# Design review: a minibinder for a Peptoniphilus acyl-CoA thioester hydrolase

The target is an acyl-CoA thioester hydrolase from Peptoniphilus, or possibly one domain of it. The site is an exposed β-strand with neighboring helices and loops, which a 70-residue minibinder meets mainly through its first and fifth strands.

Target sequence: MQENFTTTKKTSDSKCFFSHATVPYDLNEGGSVYGARLLEWADNLSGLVSIKHRRGSVTTASFDQFNFVNPIQLGDFIFGEAFISGTGDASMEIFLKFVGEKSVTGEKYLAAFGFVTYAAKKLKPGEKVPKIIGETDEELSIMQGYEERKKIIREKIERNKALTEIIKL

Starting binder: SETFIMYVNHGGKNYEVRVDVRIDDDGRPRARVTLEEDDPDLEADAYVRLNPEDGSLNVFVWIYESDDDN

Modelled complex:
């Protein structure tokens, strides 16, 4: 069989979930979970998803649109979900969401969501990461935005070139 | 040990996953995961990381088909 034929995977083939009970170490002085803690969890979760999708070497390329919607308080549970929301020839976009749950009442709220891009490393000539097919309305809706998000990121990179020329070392 | 329920989506269906976490005799964290609904083709698995600075646990969960090693 020829290597380099295009493969297609479903979101469920690599989707991963996260759970964490908040502890004081997670909190800023205001009593809410540090944004940096959420970003660490996002990186770990998205990395696992990208490895499962590619089945080879990957590296984090960027944190894109990451939004802190509601603060997470001490005693809350945190649940994460991540799935591939789009692919290029050598790249994978992963959508993540974090849902907080009040431990006393069980009330759930959206804490944060965002996108992380991973790049495949050491691709053979002609080799591409597998394509992705969504399975739920949420996944399909998020995946519909992939091309627009990719365009926006490209435009931001162009604007940032000027900024890198003025930042002093 | 700790026991809690996660609700996870796989292939458009929501599953209830029971997670049991304990520290074994060697001091290593272990998780046992069970799909609460019987689906003979699906299994759940977990990876647990202990933060040595504060003793907290990060639990990662996924569902896979029984003939899939991952």
């Amino acid at each position: 069989m020829q290597e380099n034929f295009t493969t297609t995977k479903k979101t469920s083939d690599s989707k991963c979930f996260f759970s964490h009970a908040t502890v004081p170490y997670d909190l800023n002085e205001g009593g809410s979970v540090y944004g940096a803690r959420l970003l660490e969890w996002a990186d770990n979760l998205s990395g696992l998803v990208s490895i499962k999708h590619r089945r080879g070497s990957v590296t984090t390329a960027s944190f894109d649109q990451f939004n802190f919607v509601n603060p997470i308080q001490l005693g809350d549970f945190i649940f994460g979900e991540a799935f591939i929301s789009g692919t290029g020839d050598a790249s994978m976009e992963i959508f993540l969401k974090f849902v907080g749950e009040k431990s006393v009442t069980g009330e759930k709220y959206l804490a944060a969501f965002g996108f992380v891009t991973y790049a495949a490393k050491k691709l053979k000539p002609g080799e591409k990461v597998p394509k992705i097919i969504g399975e739920t309305d949420e996944e399909l809706s998020i995946m519909q935005g992939y091309e627009e998000r990719k365009k926006i990121i490209r435009e931001k990179i162009e604007r940032n070139k000027a900024l890198t020329e003025i930042i002093k070392l | 040990s700790e026991t809690f329920i996660m609700y996870v989506n796989h292939g458009g269906k929501n599953y209830e996953v029971r997670v049991d976490v304990r520290i074994d005799d060697d001091g290593r964290p272990r998780a046992r995961v069970t799909l609460e609904e019987d689906d003979p083709d699906l299994e759940a698995d977990a990876y647990v990381r202990l933060n040595p600075e504060d003793g907290s646990l990060n639990v990662f969960v996924w569902i896979y088909e029984s003939d899939d090693d991952n």

All structures and binding outcomes here are computed, not measured. Each trial mutates the template, meaning the best binder so far.

## Trial 1: position 58

The mutation is asparagine 58 to aspartate, in the fifth strand, where Asn58 rests on target Phe18 and hydrogen-bonds to target His20. The variant is predicted to gain affinity and becomes the template. Asp58 keeps both contacts, and binder Met6 now also reaches target Phe18. A carboxylate may accept the histidine's hydrogen bond more readily.

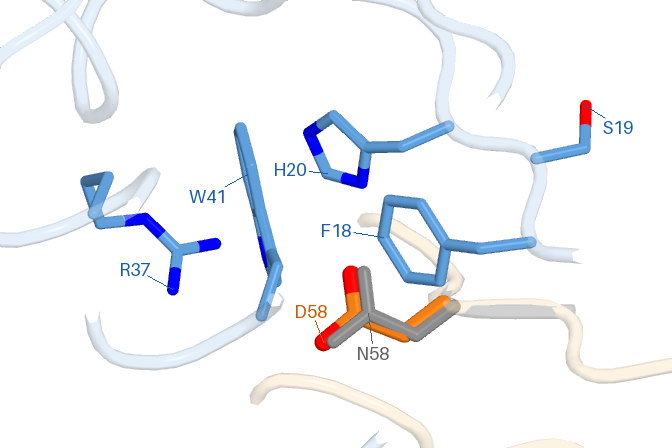
Asparagine 58 to aspartate, with the old side chain gray, the new one orange, and target residues including Phe18, His20 and Trp41 blue. Dashes in these pictures mark polar contacts in a single prediction; the description keeps to bonds found in a majority of the models.

## Trial 2: positions 9 and 10

Asparagine 9 to aspartate and histidine 10 to tyrosine alter the first strand, where Asn9 hydrogen-bonds to target Lys15 and His10 lies against target Ser12. The modelled interface is far worse than the template's. Asp9 forms a salt bridge with target Lys15 but nears the like charge of target Glu139. Tyr10 stays against target Ser12, which gains a backbone hydrogen bond with binder Gly11. These contacts do not explain so large a loss.

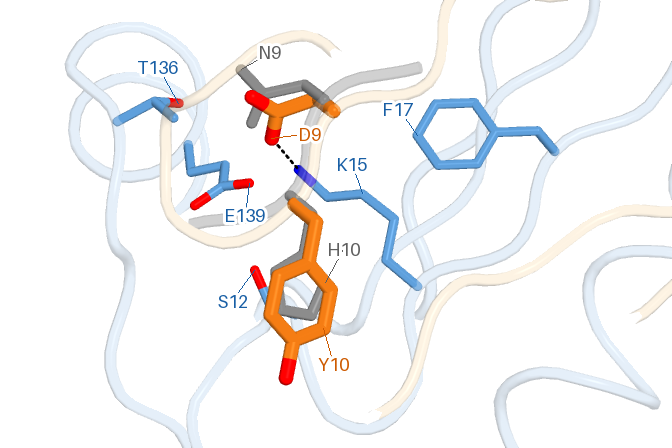
Asparagine 9 to aspartate and histidine 10 to tyrosine, near target Ser12, Lys15 and Glu139.

## Trial 3: position 10

Histidine 10 to tyrosine now comes alone, at the contact with target Ser12. The predicted grip is much looser, and the binder cannot be placed reliably. The larger ring may not fit here, and it could account for the previous loss.

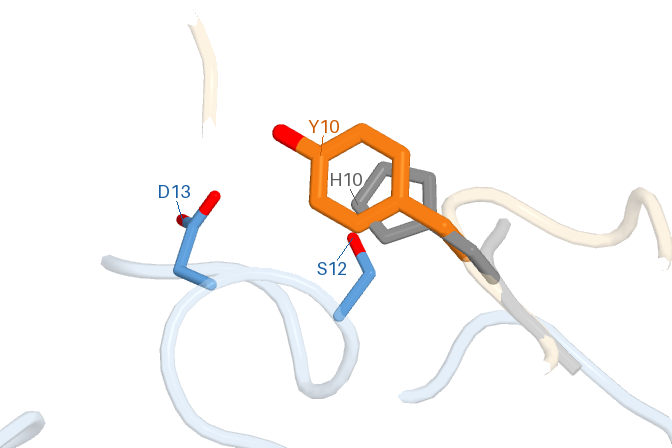
Histidine 10 to tyrosine, beside target Ser12 and Asp13.

## Trial 4: position 9

Asparagine 9 to aspartate also comes alone, replacing the amide that hydrogen-bonds to target Lys15. In the model it seems to leave complex formation unaffected, and the template stands. Asp9 makes the salt bridge, and binder Trp62 picks up target Cys16. Repulsion from nearby target Glu81 and Glu139 may cancel the benefit.

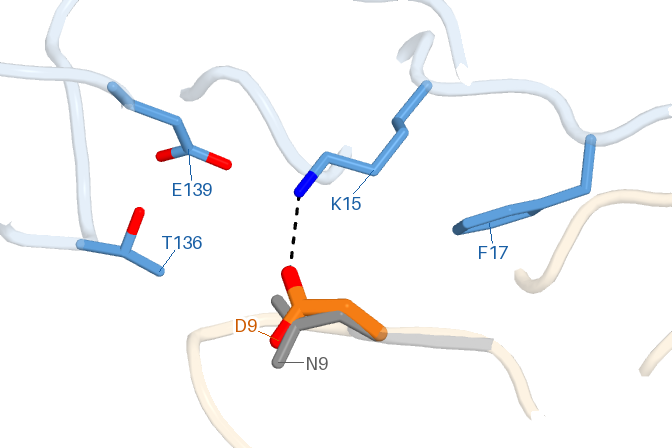
Asparagine 9 to aspartate, near target Lys15 and Glu139.

## Trial 5: position 59

Valine 59 to phenylalanine changes a fifth-strand residue whose backbone pairs with that of target Ser19. According to the prediction, the variant binds far worse than the template, with no dependable binding geometry. A bulky ring probably disrupts the strand pairing or the binder's own packing.

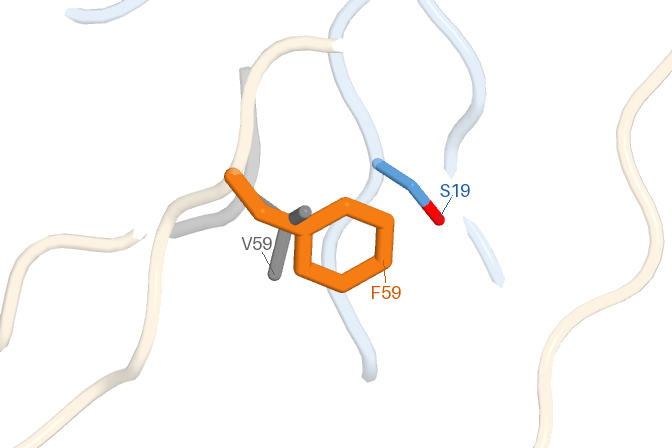
Valine 59 to phenylalanine, beside target Ser19.

## Trial 6: positions 7, 9 and 11

This trial combines tyrosine 7 to proline, asparagine 9 to aspartate and glycine 11 to alanine. Tyr7 has no stable target contact, Asn9 hydrogen-bonds to target Lys15, and Gly11, in a loop, grazes target Ser12 and Glu135. The computed consequence for binding is a gain, and all three enter the template.

Pro7 sits against target Phe79, Asp9 forms its salt bridge near the same glutamates, and Ala11 remains peripheral. Binder Phe4 also meets target His20. Proline stacks well on aromatic rings, which may help. Since Asp9 alone is neutral, the gain likely involves Pro7 or Ala11, but their effects are not separated.

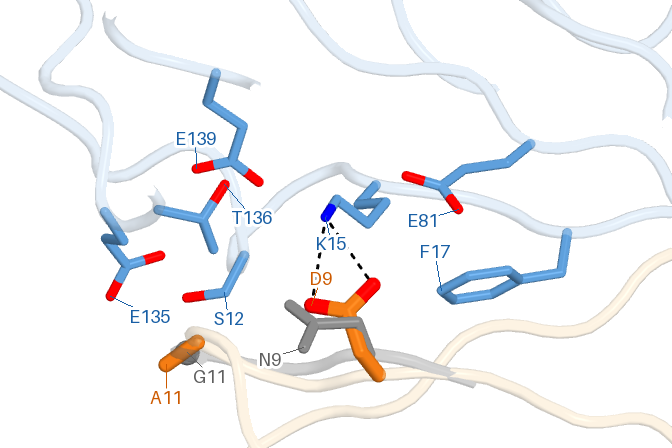
Asparagine 9 to aspartate and glycine 11 to alanine, near target Ser12, Lys15 and Glu135.

## Trial 7: positions 7 and 9

Proline 7 to glutamine and aspartate 9 to leucine replace the partners of target Phe79 and Lys15. The variant is predicted to lose affinity heavily. Both new side chains only skim the surface, and the salt bridge is gone. Binder Phe4 and Trp62 also lose target His20 and Leu48, respectively. Removing two neighboring contacts plausibly loosens the first strand's hold.

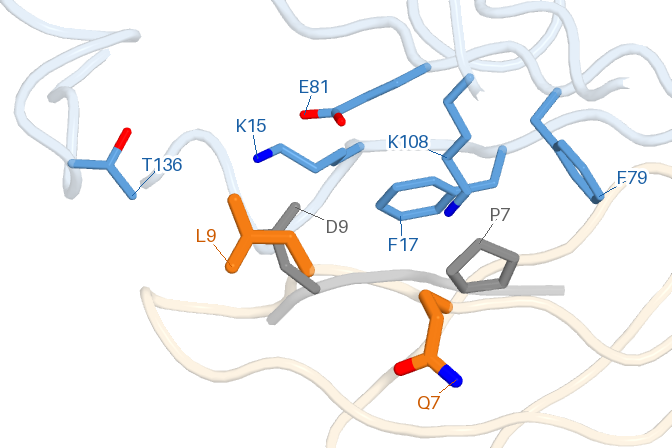
Proline 7 to glutamine and aspartate 9 to leucine, near target Lys15, Phe17 and Phe79.

## Trial 8: positions 23 and 58

Isoleucine 23 to proline changes a second-strand residue with no lasting target contact, while aspartate 58 to serine changes the partner of target Phe18 and His20. The modelled interface is about equal to the template's, and neither mutation is kept. Ser58 preserves both contacts, suggesting that a small hydrogen-bonding group can serve without a charge.

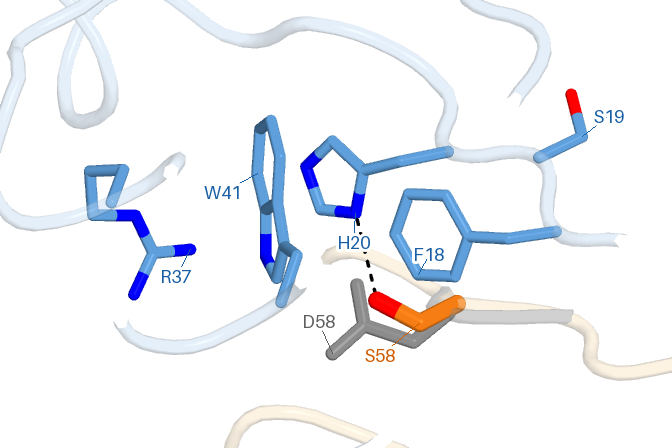
Aspartate 58 to serine, near target Phe18, His20 and Trp41.

## Trial 9: positions 7, 54 and 59

The mutations are proline 7 to isoleucine, aspartate 54 to tryptophan and valine 59 to tyrosine. Pro7 touches target Phe79, loop residue Asp54 lies on target Tyr25 near target Asp26, and Val59 pairs with target Ser19. The expected grip is far looser, and no reliable complex emerges. Another ring at position 59 is a likely cause, given trial 5, though the other mutations may contribute.

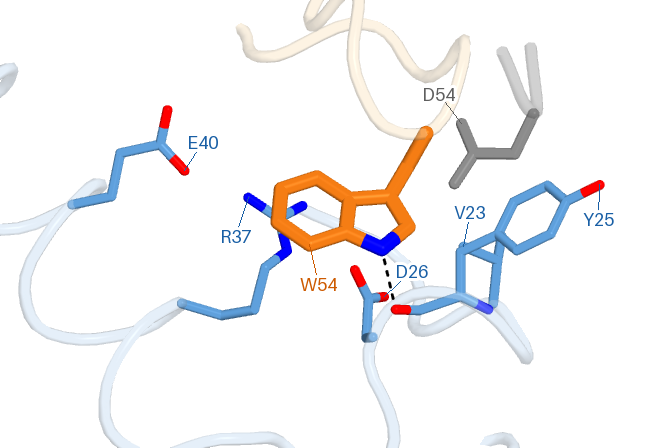
Aspartate 54 to tryptophan, near target Val23, Tyr25 and Asp26.

## Trial 10: positions 53 and 57

Glutamate 53 to lysine accompanies leucine 57 to phenylalanine. Glu53 hydrogen-bonds from a loop to target Tyr25, and Leu57 makes a backbone hydrogen bond to target His20. The pair seems to leave predicted complex formation unaffected and is not adopted. Lys53 rests against the tyrosine instead, while Phe57 keeps the backbone bond, which presumably depends little on the side chain.

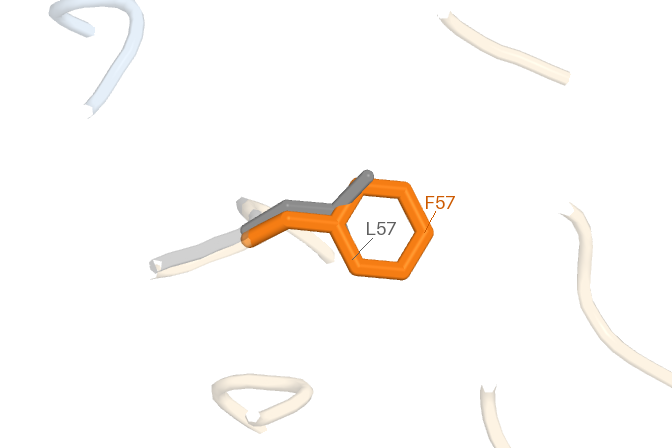
Leucine 57 to phenylalanine, with no target residue close enough to draw.

## Trial 11: positions 15 and 53

Tyrosine 15 to phenylalanine joins glutamate 53 to lysine. Tyr15, in the second strand, has no persistent target contact, and Glu53 hydrogen-bonds to target Tyr25. According to the prediction, this variant binds better, and both mutations are carried forward.

Lys53 again lies against target Tyr25, and Phe15 gains no partner. Binder Ala11 settles onto target Glu135, while binder Phe4 leaves target His20. Lysine's long, positively charged side chain may suit the aromatic ring, and Phe15 may act through the binder's fold, but neither is tested alone.

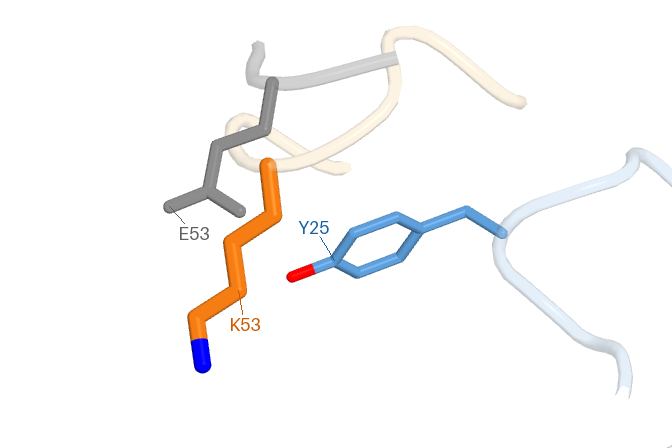
Glutamate 53 to lysine, beside target Tyr25.

## Trial 12: position 57

Leucine 57 to phenylalanine returns alone, at the backbone bond to target His20. It makes no appreciable difference to computed binding, so Leu57 stays. The bond persists and binder Asp54 adds a contact with target Val23. The position again appears to work through its backbone.

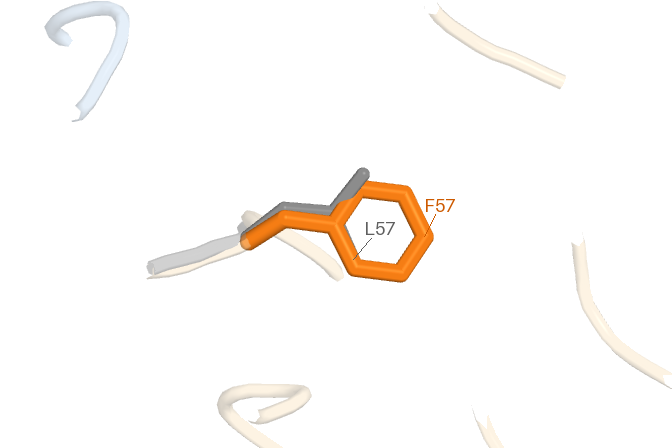
Leucine 57 to phenylalanine, with no target residue within drawing range.

## Trial 13: position 2

Glutamate 2 to glutamine removes a first-strand charge that has no regular target partner. The variant is predicted to keep its affinity, and the template is unchanged. Gln2 only brushes target Ala21, probably too lightly to matter.

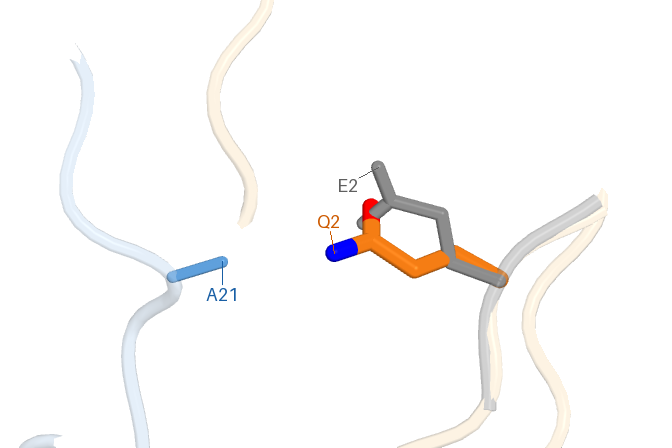
Glutamate 2 to glutamine, near target Ala21.

## Trial 14: position 60

Phenylalanine 60 to threonine replaces a fifth-strand ring nestled among target Cys16, Phe18, Asn44, Leu45 and Leu48. The modelled interface is far worse, and the binder's placement becomes uncertain. Threonine suits a strand but is probably too small and polar to fill this largely hydrophobic patch.

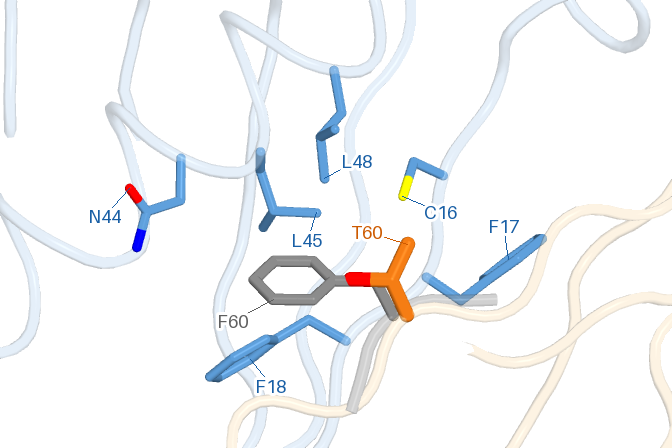
Phenylalanine 60 to threonine, laid onto the template's pose near target Phe18, Leu45 and Leu48.

## Trial 15: position 49

Arginine 49 to lysine alters a fourth-strand residue in glancing contact with target Asn44. The predicted grip is no tighter or looser, and Arg49 stays. Lysine retains the charge and the light contact, which likely explains the tie.

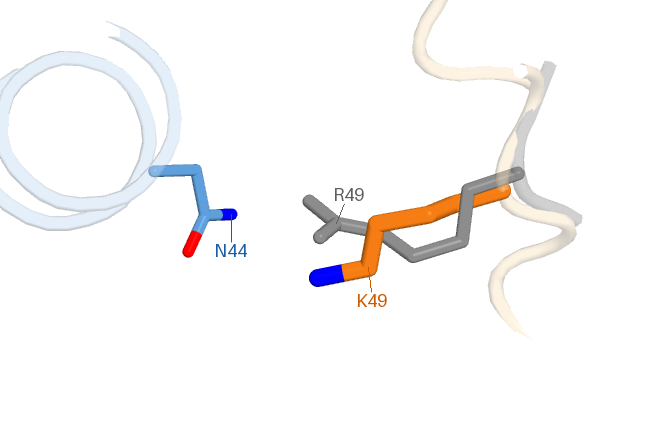
Arginine 49 to lysine, near target Asn44.

## Trial 16: position 7

Proline 7 to tyrosine restores the starting residue where proline meets target Phe79. In the model this seems to disfavor complex formation, so Pro7 stays. Tyr7 finds no stable contact, and binder Ala11 loses its packing against target Glu135. This isolates a benefit from proline, perhaps because its compact ring fits against the phenylalanine or shapes the local backbone.

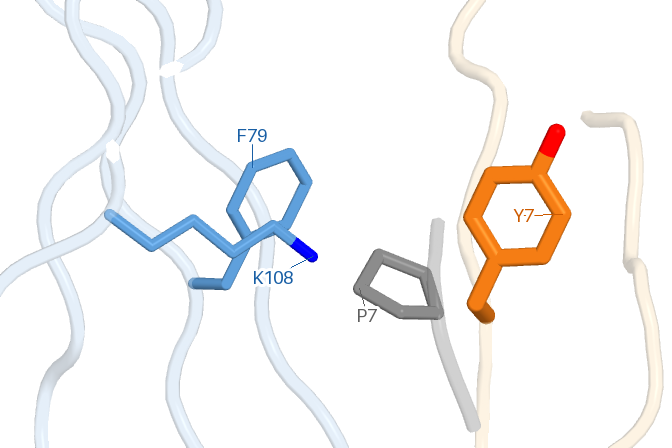
Proline 7 to tyrosine, near target Phe79 and Lys108.

## Trial 17: positions 47 and 57

Tyrosine 47 to leucine, at a fourth-strand position without a consistent target contact, comes with leucine 57 to phenylalanine, at the backbone bond to target His20. The variant is predicted to bind no differently and is set aside. Leu47 reaches target Leu48, Phe57 keeps the bond, and binder Phe4 and Asp54 meet target His20 and Val23, respectively. Added contacts alone evidently do not ensure a gain.

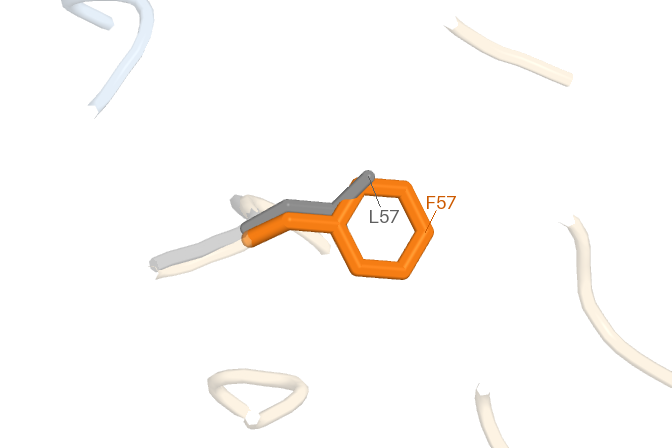
Leucine 57 to phenylalanine, with no target residue near enough to show.

## Trial 18: positions 9 and 60

Aspartate 9 to leucine and phenylalanine 60 to aspartate change the salt-bridge partner of target Lys15 and the ring in the target's hydrophobic patch. The computed consequence is a large loss, with no trustworthy binding arrangement. A charge in that patch is probably costly, consistent with trial 14, although Leu9 may share the blame.

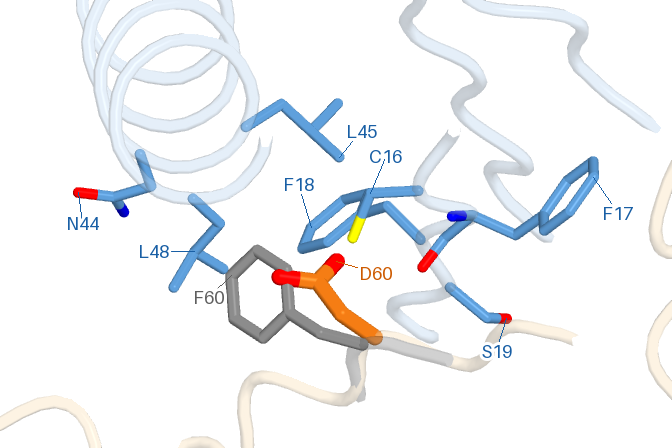
Phenylalanine 60 to aspartate, laid onto the template's pose near target Phe18, Leu45 and Leu48.

## The resulting design

The best design is the template from trial 11, predicted to bind far better than the start. It carries tyrosine 7 to proline, asparagine 9 to aspartate, glycine 11 to alanine, tyrosine 15 to phenylalanine, glutamate 53 to lysine and asparagine 58 to aspartate. Its interface is modelled with confidence.

Final binder: SETFIMPVDHAGKNFEVRVDVRIDDDGRPRARVTLEEDDPDLEADAYVRLNPKDGSLDVFVWIYESDDDN

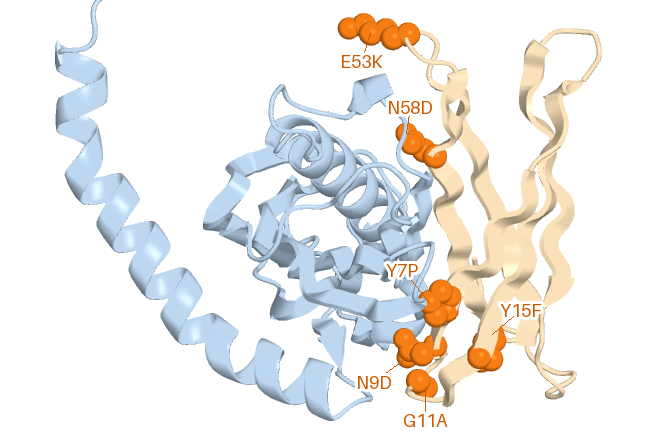
The whole complex, with the target pale blue, the binder pale orange, and side chains that differ from the start as orange spheres.

## What this target wants from a binder

The predictions favor a binder that extends the target's sheet, pairing binder Val59 and Val61 with the backbone of target Ser19 and Phe17. Alongside, they favor a large hydrophobic ring at binder position 60, with binder Trp62 covering target Cys16, Leu48 and Lys52. Binder position 58 suits aspartate, which in the final model hydrogen-bonds to target His20 and Trp41, and serine appears acceptable.

On the binder's first strand, Met6 and Val8 cover target Phe17, and the models prefer Pro7 against target Phe79 and His10 against target Ser12. Binder Asp9 is neutral alone, while Ala11, Phe15 and Lys53 are supported only in combination. Binder positions 2, 49 and 57 tolerate the conservative mutations tried.

The predictions argue against aromatic bulk at binder position 59, tyrosine at 7 or 10, a small polar or charged residue at 60, and giving up the contacts with target Phe79 and Lys15 together.